# Nanobody substitutions against an LprI-like protein

The binder covers a helical surface of mixed charged and nonpolar character on its target, a lysozyme inhibitor LprI-like N-terminal domain-containing protein from Alphaproteobacteria. All structures and binding outcomes here are computed predictions, with no affinity measurements behind them.

Target sequence: MFALILVGSLLASSQVKPSSQAEVRDICSLQNFSQVAFGNCLKAYVGESATRLATAERDAVARIENWDEDVRYRAQARGALATSNAEFLRFRARECGFASALAGGSIGTAREHWQLACVYELNISRAASLDGFVAGLPQRGS

Starting nanobody: QVQLVESGGGLVQVGGSLRLSCVVSGSSFDAFLWGWYRQAPGKRREMVADIGYLGSTHYAGSVKGRFTISRDNAKKTSYLQMNNVKPEDTGVYYCRLDSLGLYWGQGTQVTVSS

Predicted complex (target, then binder):
Amino acid sequence: MFALILVGSLLASSQVKPSSQAEVRDICSLQNFSQVAFGNCLKAYVGESATRLATAERDAVARIENWDEDVRYRAQARGALATSNAEFLRFRARECGFASALAGGSIGTAREHWQLACVYELNISRAASLDGFVAGLPQRGS
Amino acid sequence: QVQLVESGGGLVQVGGSLRLSCVVSGSSFDAFLWGWYRQAPGKRREMVADIGYLGSTHYAGSVKGRFTISRDNAKKTSYLQMNNVKPEDTGVYYCRLDSLGLYWGQGTQVTVSS
């Protein structure tokens, strides 16, 4: 009975991924007590989120290209996706620059840490949004 | 300010090999994702390969098994090793860097000749 509770708690904890700026900062603060270690934790999460976003972008292209629809409309959707991806990246740069600025005159690395947490959140949210947009597209040969 | 410079493009025979390099210069940075893209005349720029912060790689189906992406953090460089090249690999190759902002290189021409 005690072992089952412990295993359940561990599994639940290991399956939770942060989805917000505050959550990723909180998780990284639990075991990273120096500014360097805290920053490195945030960078690892950002790296994972960049890979997650790139995967969602590729998957969205693949689903649009295999969409059971006329080639003209598939081409229009691919063009719209390319534009949307470019605008997202511009928005991310500006939004997270703003988040960094709100750290104000805090300690020297605080601005970078706020920027990293912001980039993480936006990447995760964008990746999920892309997956959601294309999930229901009828696929040829299915 | 961040600048990306591709090099290593040129003329290569079908079945041959070529190595592209992309060097980033400027302030200190973290390279969260390197990507290589290509654009043939009249076609949309397409992803060829990318490599993540922890070294995970992904490839377009058309190049998988023939191309290898790598990164050297000490040299601030990404490489694209192109083996067994085909005429369809002809195009302008661009490197892309995600480093809390998105940066593109100017491109390097690769031409595969028979």

Numbering is sequential along each chain and follows no antibody scheme. At the start, nanobody F32 lies against target K43, V46, G47 and L116, while nanobody D30, D50 and D98 form salt bridges with target K43, R58 and R92, respectively. Each trial modifies the nanobody and is compared with the baseline, the best design up to that point.

## Trial 1: D98->R

D98, in CDR3, forms a salt bridge with target R92. Reversing its charge gives a predicted gain, and R98 enters the baseline.

R98 lies against target A54 and pairs with E57, while the backbone of nanobody L100 now hydrogen-bonds to target R92. Nanobody L33 also reaches target A50, and framework R44 pairs with target E65, although L100 leaves target L116. Arginine probably helps by combining nonpolar contact with a charge that complements E57.

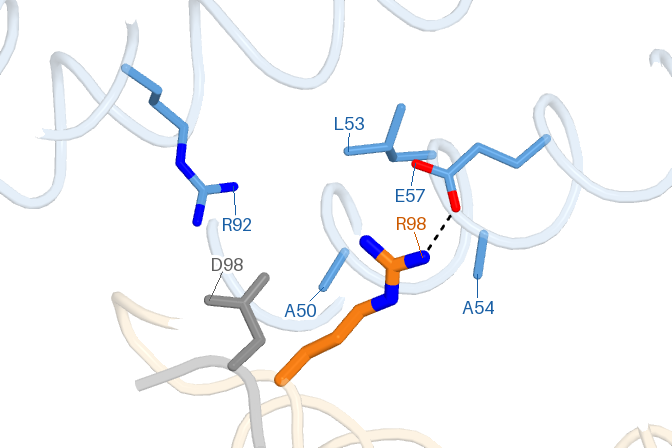
D98->R near target A54, E57 and R92, with the old side chain gray, the new one orange and target residues blue. The close-ups each come from a single predicted structure, whose polar contacts are dashed; only those that persist from model to model count as bonds in the text.

## Trial 2: L54->P

L54, in CDR2, only grazes target E48. Proline is predicted to be very damaging and is not kept.

The variant has no reliable pose, so contacts cannot explain the loss. Proline restricts the backbone and removes an amide hydrogen, which may disturb the loop in this background.

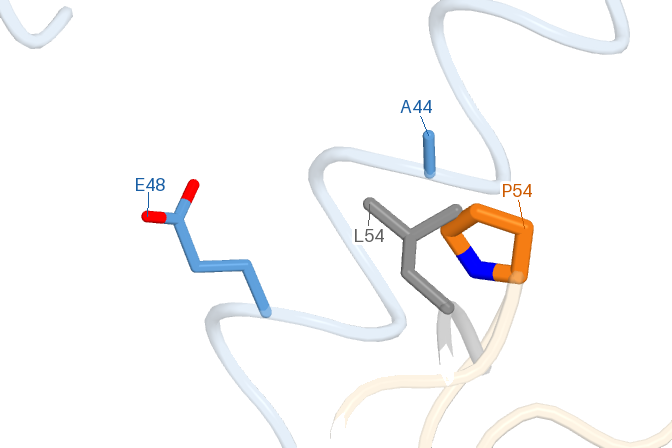
L54->P near target A44 and E48.

## Trial 3: F29->Y + H58->F

F29, in CDR1, has no consistent target contact, and H58, in CDR2, hydrogen-bonds to target R58. The predicted effect is positive, and both substitutions are carried forward.

Y29 likewise makes no stable contact. F58 gives up the hydrogen bond but rests against target R58. An aromatic face can suit an arginine side chain, though neither substitution can be credited separately.

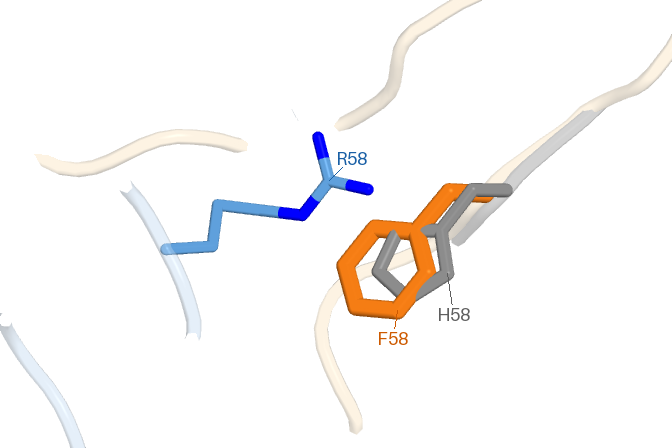
H58->F beside target R58.

## Trial 4: D50->E + G52->N + L102->Q

In CDR2, D50 pairs with target R58 and G52 lightly brushes target T51; in CDR3, L102 contacts target L89. The combination is predicted to strengthen binding and becomes the baseline.

E50 keeps the salt bridge and Q102 keeps the L89 contact, while N52 adds hydrogen bonds to target E48 and T51. Nearby, nanobody L54 gains target A44 and Y53 loses target G47. The new hydrogen bonds are a plausible source of the gain, but this trial does not isolate them.

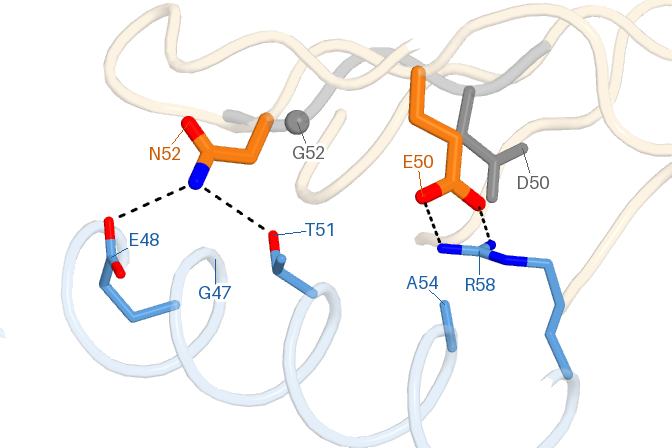
D50->E + G52->N near target E48, T51 and R58.

## Trial 5: Y53->R + L54->P + S56->T

All three positions lie in CDR2: Y53 contacts target K43 and A44, L54 also meets A44, and S56 skims E48. The result is a predicted loss, leaving the baseline unchanged.

R53 loses A44 and brings positive charge close to K43, which is probably unfavorable. P54 touches target A44, G47 and E48, and T56 hydrogen-bonds to E48, evidently without compensating. Proline at 54 can therefore fit a bound pose in this setting, though its own effect is unresolved.

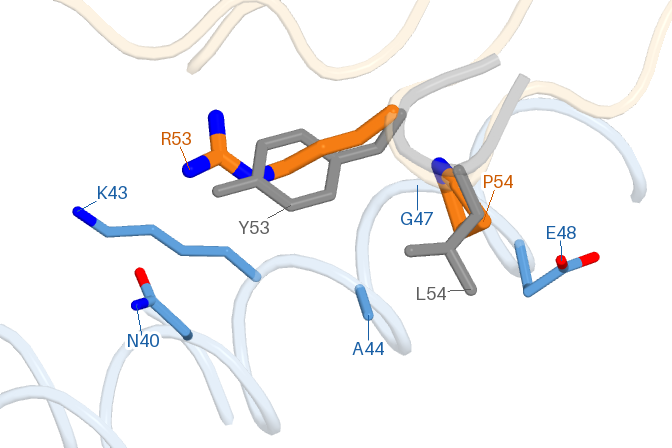
Y53->R + L54->P near target K43, A44, G47 and E48.

## Trial 6: F58->L + R96->K + S99->N

In the current baseline, F58 rests on target T51, while R96 and S99 in CDR3 have marginal contact with target E57 and R92, respectively. The set is predicted to be tolerated, with essentially no change, and is not adopted.

L58 only grazes target T55 and R58, K96 has no consistent partner, and N99 makes a backbone hydrogen bond to target R92. Nanobody Y37 gains a hydrogen bond to target R58, whereas D30 and F32 lose close packing with target K43. These gains and losses may cancel.

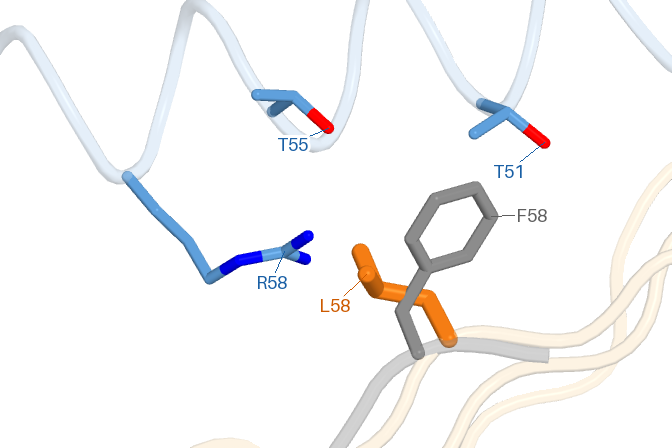
F58->L near target T51, T55 and R58.

## Trial 7: R98->T

R98 contacts target A54 and forms a salt bridge with E57. Threonine is predicted to weaken binding, so arginine stays.

T98 makes only a glancing contact with target A50. Short and uncharged, it appears unable to replace either interaction.

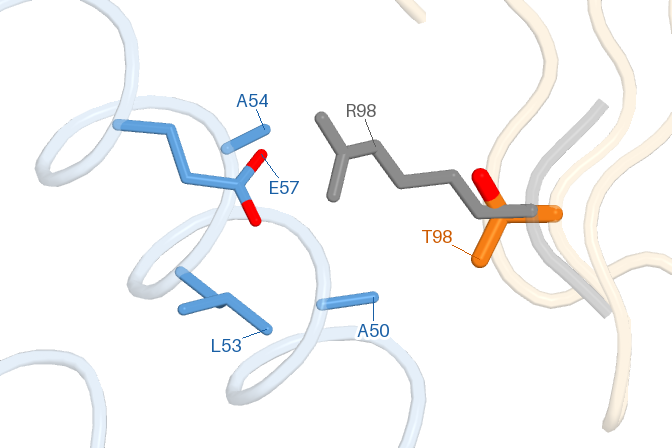
R98->T near target A50, A54 and E57.

## Trial 8: L33->V

L33, in CDR1, lies against target A50. Shortening it brings a large predicted loss, and leucine is retained.

No dependable pose emerges, so the cause is uncertain. Valine branches closer to the backbone and may fail to fill the space beside the small alanine.

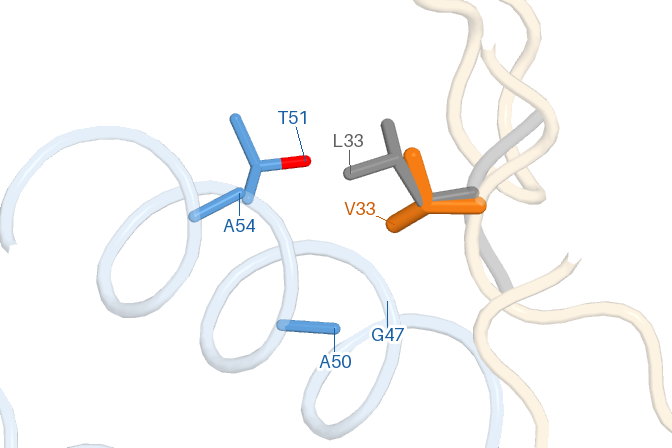
L33->V near target G47, A50, T51 and A54.

## Trial 9: F32->M

F32, in CDR1, spans target K43, V46, G47 and L116. The predicted effect of methionine is strongly negative, and it is discarded.

M32 keeps the other partners but loses L116, which nanobody L100 picks up. Nanobody N52 also loses its hydrogen bond to target T51. A flexible chain probably fills this patch less well than a broad, rigid ring.

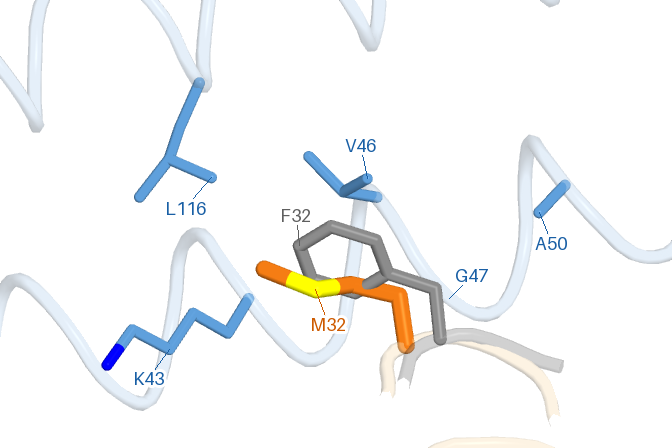
F32->M near target K43, V46, G47 and L116.

## Trial 10: N52->I

N52 hydrogen-bonds to target E48 and T51. Isoleucine is predicted to weaken binding greatly, and the baseline stands.

The bound arrangement cannot be predicted with confidence. Isoleucine's side chain cannot form those hydrogen bonds, but neither could the earlier glycine, so branched, nonpolar bulk beside polar residues may be the larger problem.

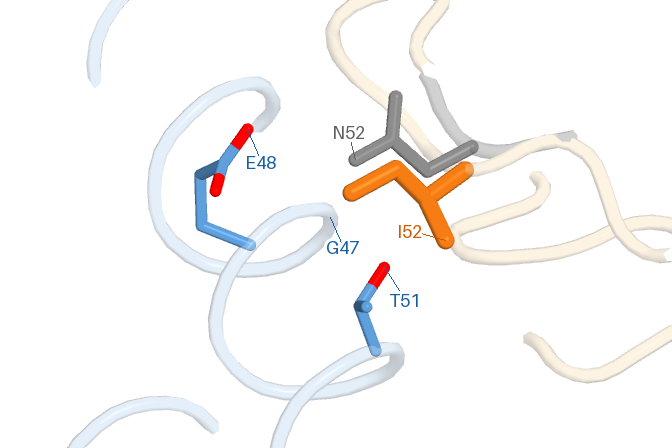
N52->I, superimposed on the baseline pose, near target G47, E48 and T51.

## Trial 11: Y53->G + L100->F

Y53 covers target K43 and A44; L100, in CDR3, contacts target Q115 and hydrogen-bonds to R92 through its backbone. The pair is predicted to be damaging and is not carried forward.

F100 preserves those interactions and extends to target L116 and V119. G53, however, scarcely reaches target G47, and nanobody F32 loses target K43. Removing the tyrosine may outweigh the added CDR3 contact, although the effects are not separated.

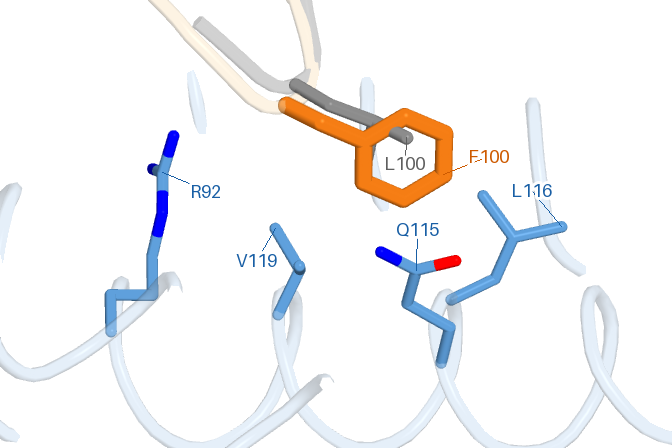
L100->F near target R92, Q115, L116 and V119.

## Trial 12: R98->L

R98 reaches across target A54 to E57. A large predicted loss follows from the change to leucine, which is dropped.

L98 has no persistent target contact. Together with the threonine result, this suggests that the position needs reach and positive charge, and that hydrophobicity alone is insufficient.

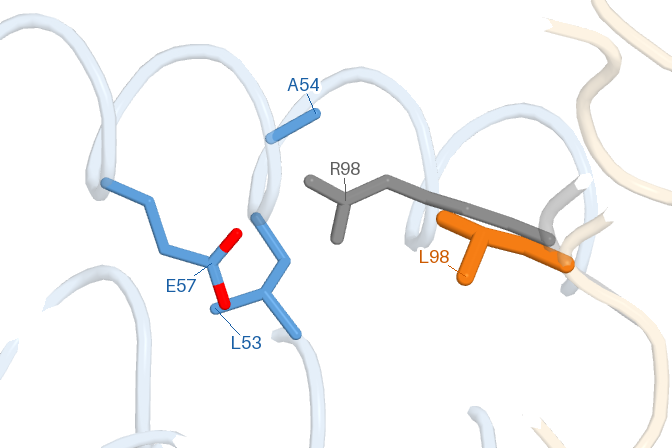
R98->L near target L53, A54 and E57.

## Trial 13: Y53->L

Here Y53, which lies over target K43 and A44, changes alone. Leucine is predicted to be highly damaging, so tyrosine remains.

L53 keeps K43 but loses A44. Nanobody N52, L54 and S99 add contacts with target G47, E48 and R92, respectively, to no net benefit. The flat ring probably covers this helix better, though the contacts do not fully explain the size of the loss.

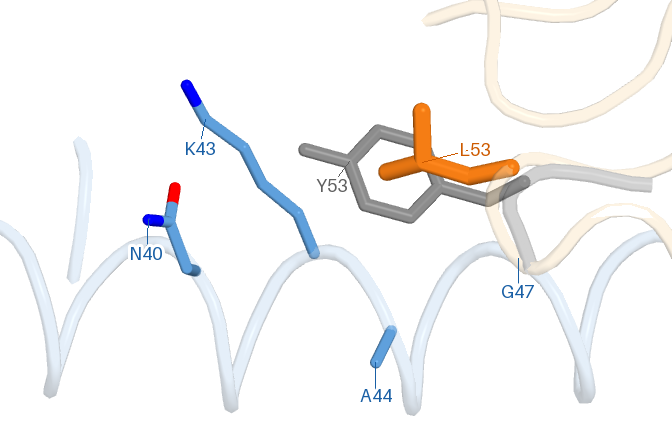
Y53->L near target K43, A44 and G47.

## Trial 14: F32->E + Y53->T

F32 contacts target K43, V46, G47 and L116, and Y53 contacts K43 and A44. Replacing both rings has a strongly negative predicted effect, and neither change is kept.

E32 touches target V46 and A50, pairs with R92 and hydrogen-bonds to N123. T53 hydrogen-bonds to the target backbone at K43 and G47. Meanwhile, nanobody L33 loses target A50 and R98 loses target A54. The new polar interactions probably cannot repay the lost packing and the cost of burying a carboxylate.

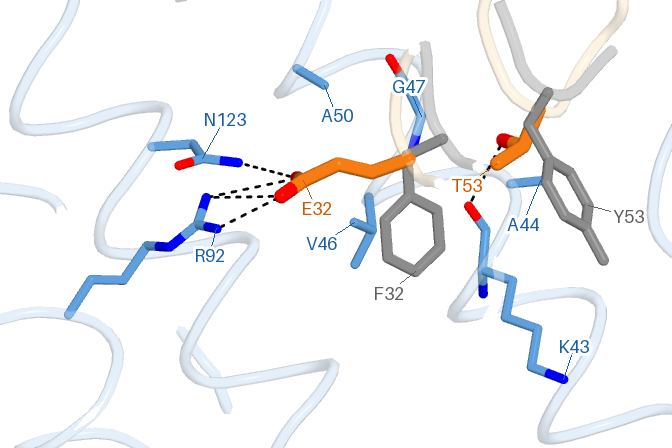
F32->E + Y53->T near target K43, V46, G47, R92 and N123.

## Trial 15: Y53->V + R98->N

Y53 sits against target K43 and A44, while R98 engages A54 and E57. This pair is predicted to weaken binding sharply and is not adopted.

V53 only skims target K43, A44 and G47, and N98 only skims target A50 and A54. Nanobody R96 takes over the salt bridge to target E57 without rescuing the design. Both shorter side chains probably contribute, consistent with the other replacements at these positions.

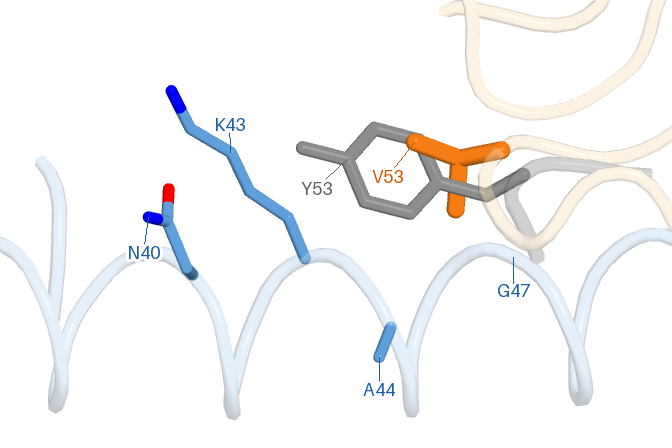
Y53->V near target K43, A44 and G47.

## The resulting design

The best design comes from trial 4 and carries F29->Y + D50->E + G52->N + H58->F + D98->R + L102->Q. It shows a large predicted gain over the start, with a confidently modelled interface.

Final nanobody: QVQLVESGGGLVQVGGSLRLSCVVSGSSYDAFLWGWYRQAPGKRREMVAEINYLGSTFYAGSVKGRFTISRDNAKKTSYLQMNNVKPEDTGVYYCRLRSLGQYWGQGTQVTVSS

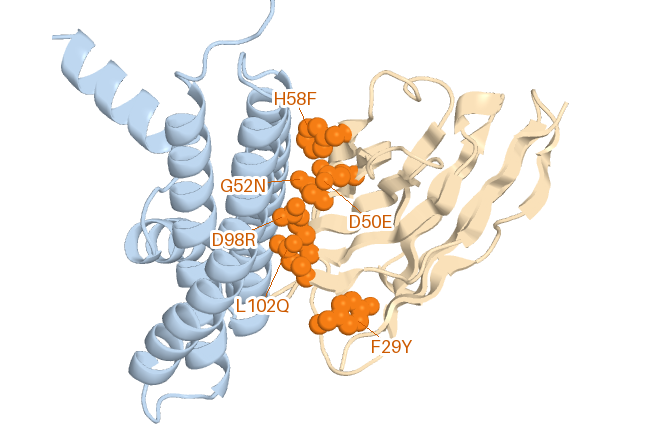
The final complex, with the target pale blue, the nanobody pale orange and side chains that differ from the start as orange spheres.

## What the predictions favor

The predictions favor close coverage of the target helix from K43 to R58. Single substitutions support aromatic rings at nanobody positions 32 and 53, over target K43 and its neighbors, and leucine at 33 against target A50. They also favor a long, positive side chain at 98 that passes target A54 to reach E57, and asparagine over isoleucine at 52, where it hydrogen-bonds to target E48 and T51.

The design also uses acidic residues at nanobody positions 30 and 50, opposite target K43 and R58, and a backbone hydrogen bond from 100 to target R92. These features are not tested in isolation, and neither are Y29, F58 and Q102.

The predictions argue against replacing either ring at 32 or 53, shortening 33, placing branched nonpolar bulk at 52, or removing the positive charge at 98. Proline at 54 and added positive charge beside target K43 also warrant caution. On this surface, new contacts elsewhere repeatedly fail to make up for the loss of a central, well-fitted side chain.